Mutating a minibinder against SUMO

The starting design is a 91-residue minibinder that lays its second and third helices against a strand, a helix and nearby loops of the small ubiquitin-related modifier, SUMO. Every structure and binding outcome here is computed rather than measured.

Target sequence: MSEENKEVKPESEHINLKVMGQDNTEVHFKIKKSTQLKKLKQAYCDRQGVPLTSVRFLFDGQRINDDQTPKQLEMEDDDVIEVYQEQTGGS

Starting binder: SEEEAVEEFLAALVEADPDDVQDLLLNYFEDYQDDDEEDDAYWDAYIRARRIVSRIRDREERRRRLEEFLRDYLRRFRELRRRRLLRERRQ

On binder helix 3, W43 nestles among target F29, I31, T35, K39, L40 and A43, while I47 rests on the target helix. On helix 2, Q22 hydrogen-bonds to the backbone of target K30. Salt bridges link binder D19, D23, D40 and R51 to target R47, K30, K39 and D46, respectively. Each trial mutates the current lead, meaning the best design so far, and mutations always name binder residues.

1. Problem: Is D23S/R51W an upgrade over the starting design? Solution: No, it's a large predicted downgrade. The mutations remove the charges that pair D23 with target K30 and R51 with target D46, and the variant has no reliable docked position. Either salt bridge, or both, could be important.

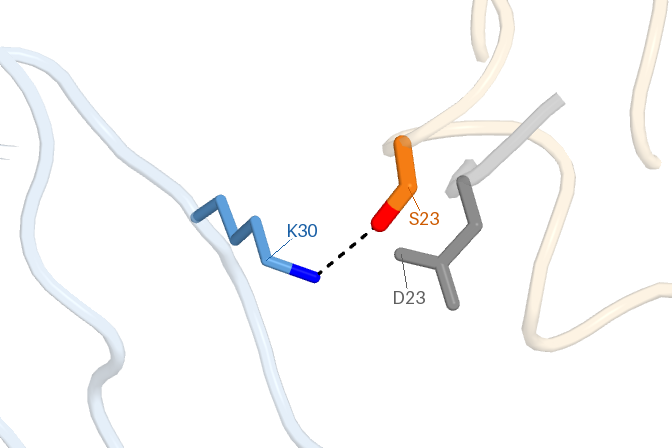
D23S is shown beside target K30, with the old side chain gray, the new one orange and the target blue. Only one of the repeated predictions is pictured each time, with dashes for its possible hydrogen bonds; the text follows the consensus of the predictions, so the two can differ.

2. Problem: Does D23N/I47G gain or lose affinity? Solution: It loses a great deal of predicted affinity. Neutral N23 lets go of target K30, and glycine has no side chain to replace I47 against target Q42, A43 and D46. Binder W43 and Y46 also lose touch with target L40 and F29, respectively, suggesting a wider loosening.

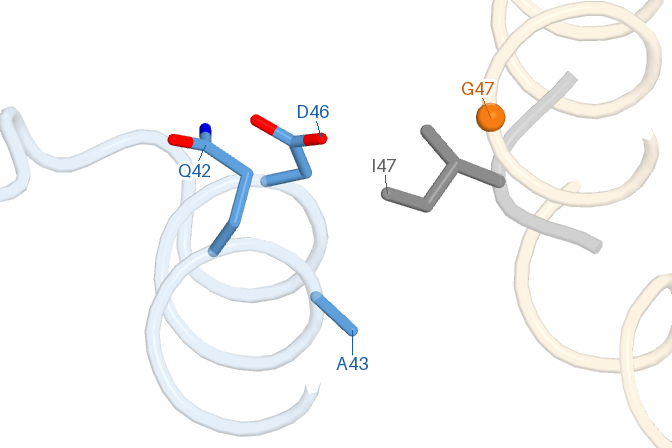
I47G is shown with target Q42, A43 and D46.

3. Problem: Would Q33E/I47T bind any differently from the current lead? Solution: Yes, it is predicted to bind far more weakly. E33 keeps its backbone hydrogen bond to target K32 but loses the bond to H14. The smaller, more polar T47 reaches target D46 but no longer Q42 or A43. New contacts from binder Y32 and D34 to target K32 and S34 apparently cannot compensate.

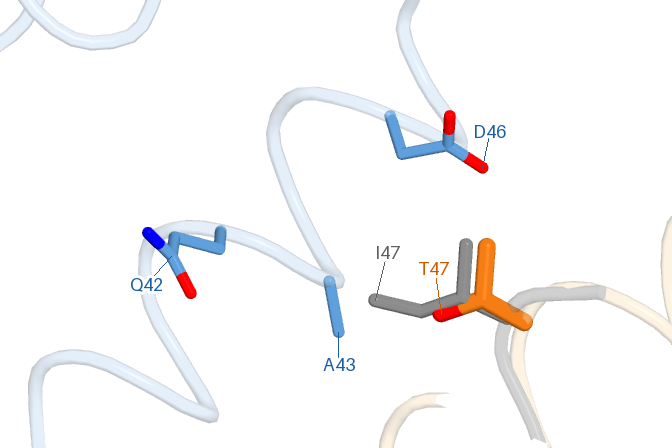
I47T is shown with target Q42, A43 and D46.

4. Problem: What would you anticipate from L25V/L26F? Solution: A decline in predicted binding. Position 25 makes no lasting target contact in either form, and F26 lies against target H14 and K30 just as leucine does. The contacts don't explain this loss.

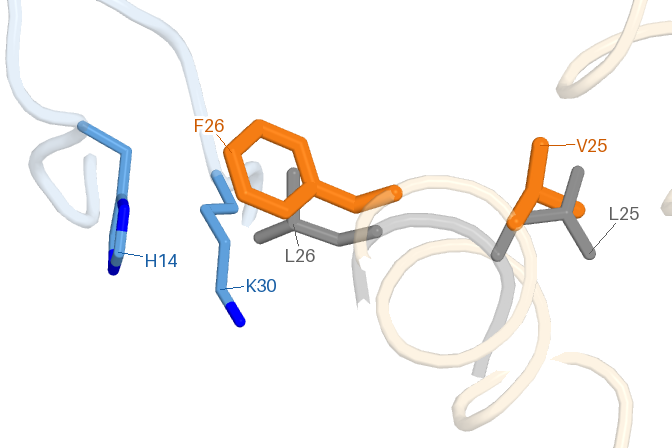
L26F and L25V are shown with target H14 and K30.

5. Problem: Is Q22L/D23K an upgrade over the current lead? Solution: No, it's a steep predicted downgrade, with no convincing bound arrangement. Leucine's side chain cannot reproduce Q22's hydrogen bond to the backbone of target K30. Lysine at 23 puts a positive charge where aspartate pairs with that same target lysine, plausibly turning attraction into repulsion.

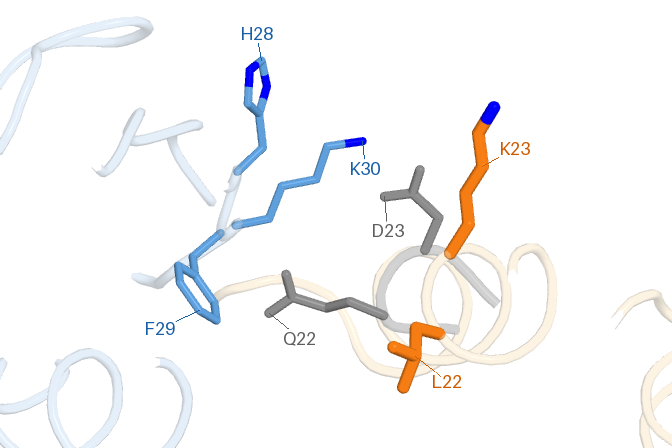
Q22L and D23K are overlaid on the earlier design's pose, with target H28, F29 and K30.

6. Problem: Does W43Y/R50W gain or lose affinity? Solution: Modelled affinity falls sharply. Y43 hydrogen-bonds to the backbone of target K30, but of tryptophan's broad packing it retains only target K39. W50 still leans on target R47, while binder R51 loses its bridge to target D46. Despite new hydrogen bonds elsewhere, the lost nonpolar packing looks costly.

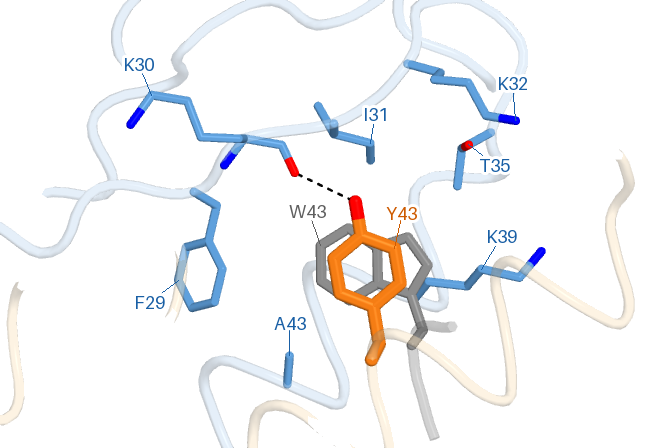
W43Y is shown with target F29, K30, I31, K32, T35, K39 and A43.

7. Problem: Would D39Y/R50E change how the binder holds SUMO? Solution: Predicted strength is essentially unchanged, so the starting design stays. E50 turns a like-charge encounter with target R47 into a salt bridge. Y39 trades a hydrogen bond to target T35 for bonds to H14 and the K32 backbone, while binder W43 loses target T35 and L40. Gains and losses may cancel.

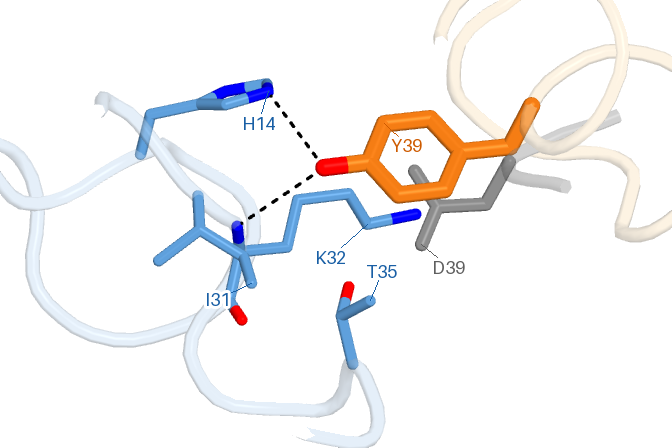
D39Y is shown with target H14, I31, K32 and T35.

8. Problem: If you tried Q33I/W43Q, what would you expect? Solution: A severe predicted decline, and the binder cannot be placed with confidence. Isoleucine lacks the amide that suits Q33 to bonding with target H14. Glutamine at 43 offers a smaller, polar surface to the patch around target F29 and I31, probably a poor substitute for tryptophan.

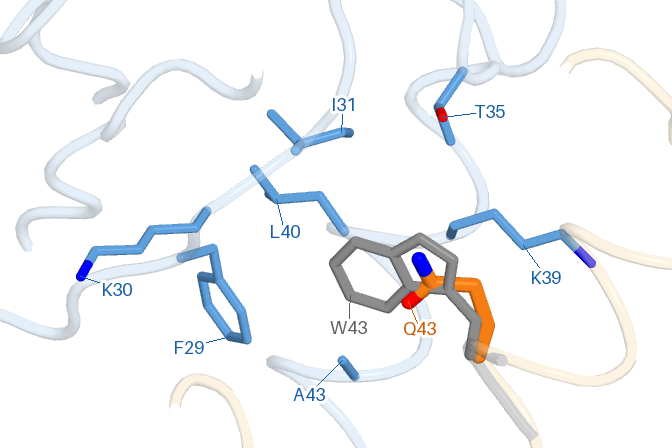
W43Q is overlaid on the earlier design's pose, with target F29, K30, I31, T35, K39, L40 and A43.

9. Problem: Is Q33L/S54A an upgrade for binding? Solution: Yes, it's a predicted upgrade, and both mutations join the current lead. L33 loses the hydrogen bond to target H14 but keeps its backbone bond to K32. Position 54 holds no stable target contact before or after. Alanine may steady helix 3, but the contacts don't account for the gain.

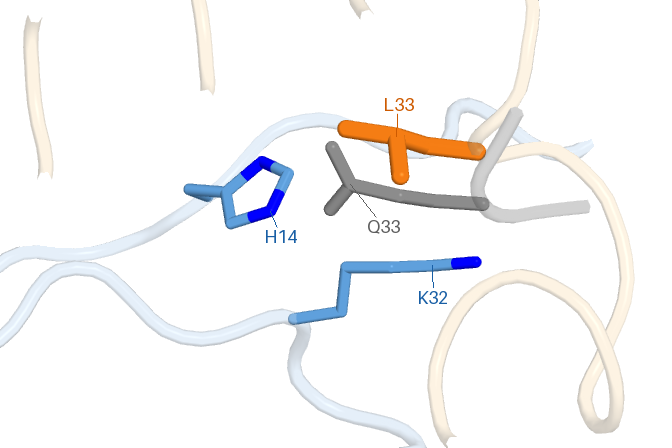
Q33L is shown with target H14 and K32.

10. Problem: Does F9L/A54S gain or lose affinity against the new lead? Solution: It loses predicted affinity. Neither position engages the target consistently, and binder R51 even adds packing against target D46. The cause may lie within the binder's fold, through shrinking F9 in helix 1 or restoring serine, a poorer helix former, at 54.

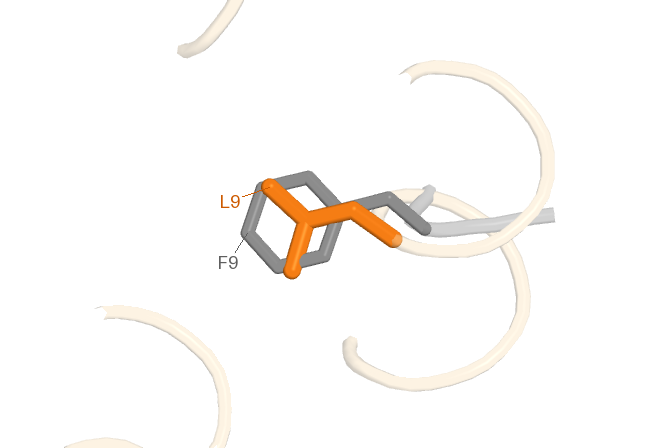
F9L is shown, with no target residue near enough to draw.

11. Problem: Would D19N/D36H bind any differently? Solution: Yes, more weakly in the prediction. N19 keeps a hydrogen bond to target R47 but lacks the charge for a salt bridge. Position 36 has no regular target partner either way, so the lost charge pairing is the likelier explanation.

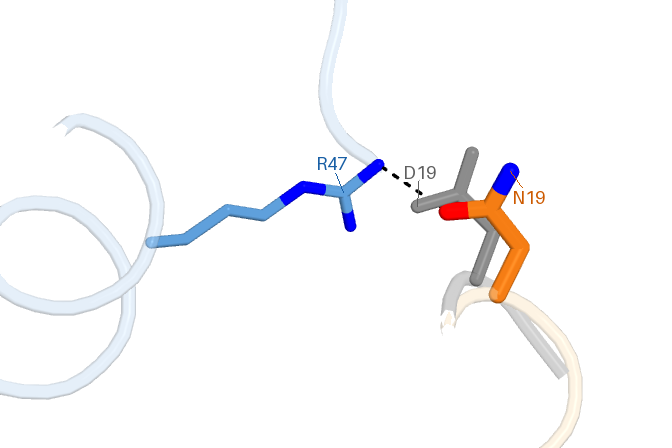
D19N is shown with target R47.

12. Problem: What outcome would you anticipate for Q22W/D23W? Solution: A large predicted decline, with no dependable docking. In the current lead, Q22 bonds to the backbone of target K30 while D23 pairs with its charge. Adjacent bulky rings seem ill suited to that compact polar arrangement.

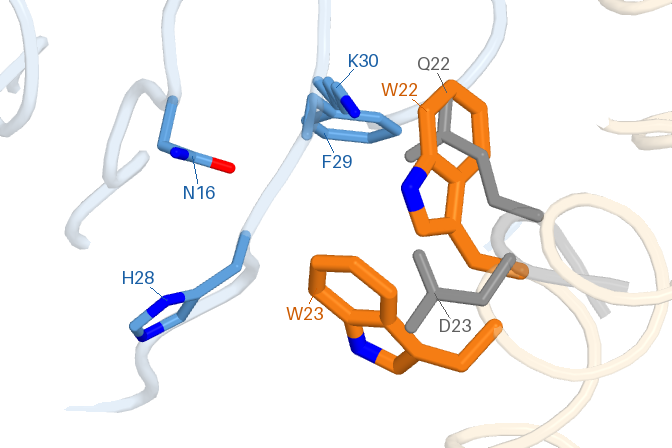
Q22W and D23W are shown with target N16, H28, F29 and K30.

13. Problem: Is D34R/Y46L an upgrade over the current lead? Solution: Yes, it's a computed upgrade, and both mutations carry forward. R34 preserves a backbone hydrogen bond to target K32, while L46 gives up tyrosine's contact with target F29. Elsewhere, binder Q22 gains a hydrogen bond to the backbone of target H28, and R51 settles against target D46. The benefit may come from this reseating, though neither mutation can be credited alone.

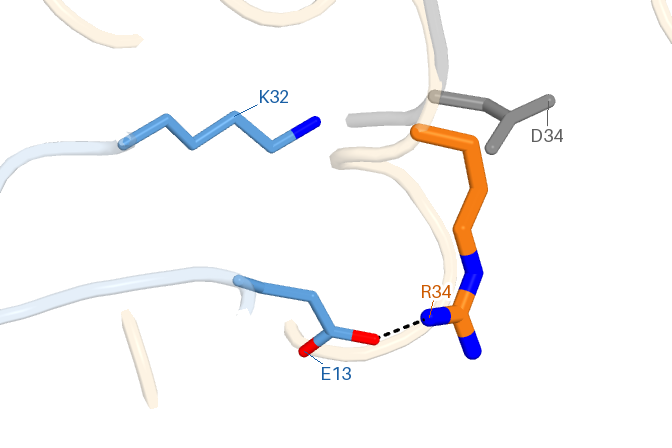
D34R is shown with target E13 and K32.

14. Problem: Does D39Y/R50V gain or lose affinity? Solution: It loses heavily in predicted affinity. Y39 adds contact with target H14, and V50 touches target R47 without the like charge. However, the newly gained Q22 and R51 contacts disappear, and binder W43 parts from target T35. Local gains seem to come at their neighbors' expense.

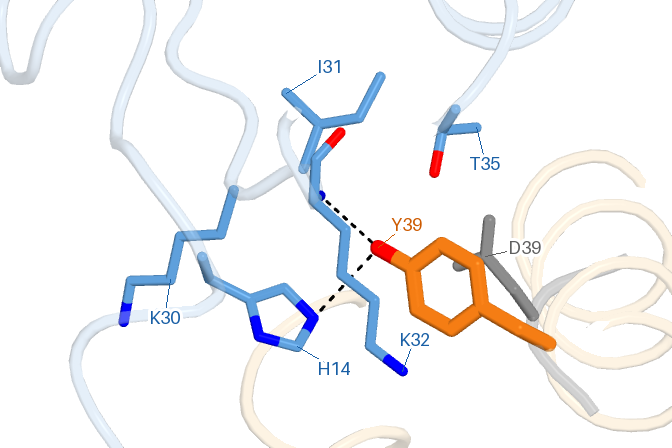
D39Y is shown with target H14, K30, I31, K32 and T35.

15. Problem: Would D17P/R50V alter binding? Solution: Yes, modelled binding is much weaker. Loop position 17 has no persistent target contact, and V50 still meets target R47. Binder D44 gains a bridge to target K39, but L26 and R51 lose packing against target H14 and D46. Proline may distort the loop, or short, branched valine may suit helix 3 poorly.

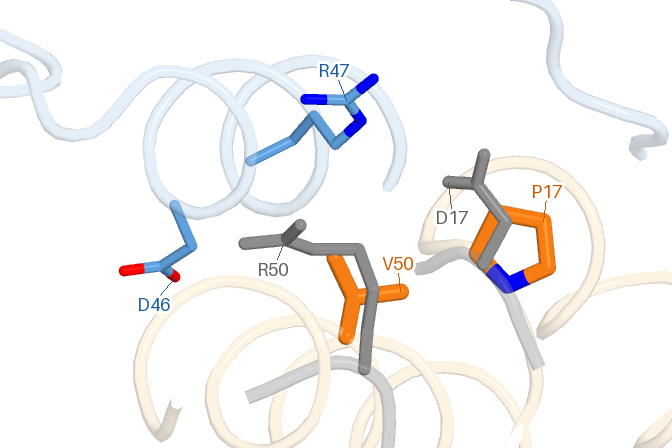
R50V and D17P are shown with target D46 and R47.

16. Problem: What would you expect from D39Y/R55Q? Solution: A major predicted decline. Q55 drops the salt bridge that R55 makes with target D46 in the current lead. Y39 again reaches target H14, while binder Q22, L26 and W43 lose contacts with target H28, H14 and T35, respectively. Tyrosine may be crowding its neighbors.

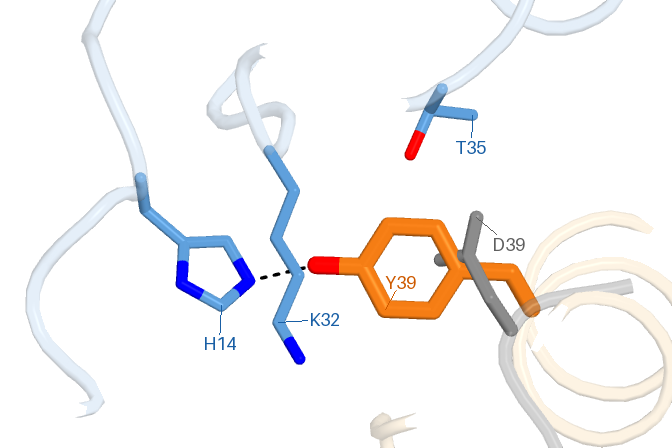
D39Y is shown with target H14, K32 and T35.

17. Problem: Is L26Y/R50A an upgrade? Solution: No, it's a large computed downgrade. Y26 keeps leucine's partners, target H14 and K30, while A50 no longer reaches target R47. Lost packing at 50 may matter, as may an aromatic ring at 26, which also features in trial 4.

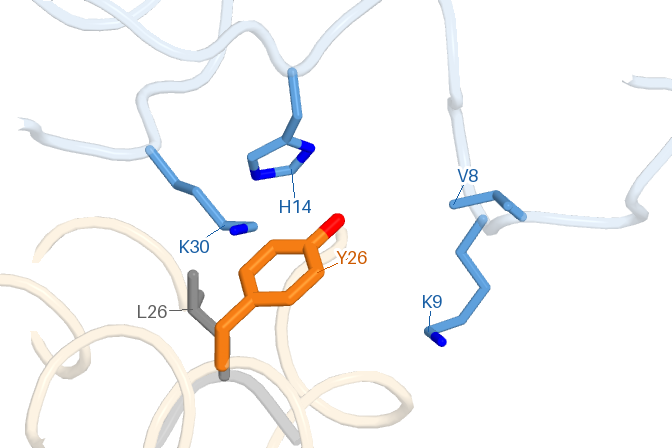
L26Y is shown with target V8, K9, H14 and K30.

18. Problem: Does D35S/R55Q gain or lose affinity? Solution: Neither; predicted affinity is about the same, and the current lead stays. Position 35 only grazes target K32 in either form, and Q55 again forfeits the bridge to target D46. That bridge appears dispensable, which points toward D39Y as the larger problem in trial 16.

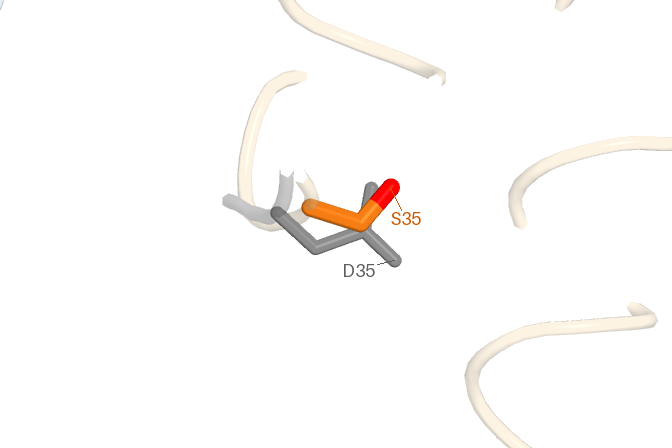
D35S is shown, with no target residue near enough to draw.

The best design overall comes from trial 13 and carries Q33L/D34R/Y46L/S54A. It is predicted to bind far better than the start, with a confidently modelled interface.

Final binder: SEEEAVEEFLAALVEADPDDVQDLLLNYFEDYLRDDEEDDAYWDALIRARRIVARIRDREERRRRLEEFLRDYLRRFRELRRRRLLRERRQ

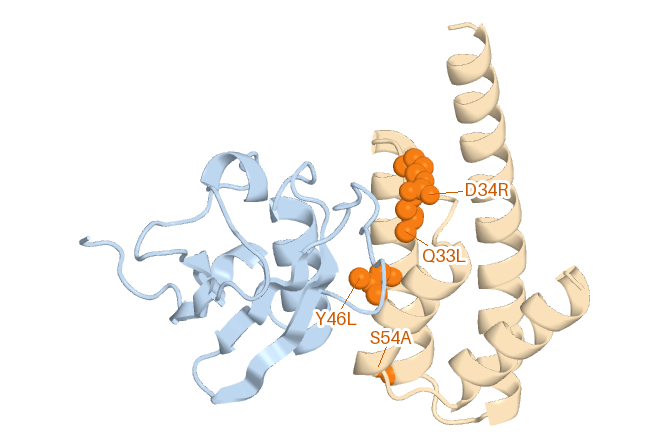
The final complex is shown with the target pale blue, the binder pale orange and side chains that differ from the start as orange spheres.

So what does SUMO want from this binder? Because the mutations come in pairs, lessons about single positions are inferences. The predictions favor a nonpolar center on helix 3, with tryptophan at 43 spanning the patch around target F29, I31 and L40, and isoleucine at 47 against target A43. Around it, they favor glutamine at 22 bonding to the target strand's backbone, leucine at 26, and aspartates at 19 and 23 facing target R47 and K30. The best design also retains D39 beside target T35, D40 opposite target K39 and R51 opposite target D46.

The predicted gains come from outside that center. Binder positions 33 and 34 hold target K32 through their backbones and accept leucine and arginine, alongside leucine at 46 and alanine at 54.

The predictions argue against shrinking 43 or 47, removing the negative charge at 19 or 23, putting hydrophobic side chains at 22, or placing aromatic rings at 26. Tyrosine at 39 adds contacts but never accompanies an improvement. At 50, they favor keeping a long, charged side chain against target R47: arginine serves despite the like charge and glutamate appears tolerated, whereas every variant with tryptophan, valine or alanine there is predicted to bind far worse.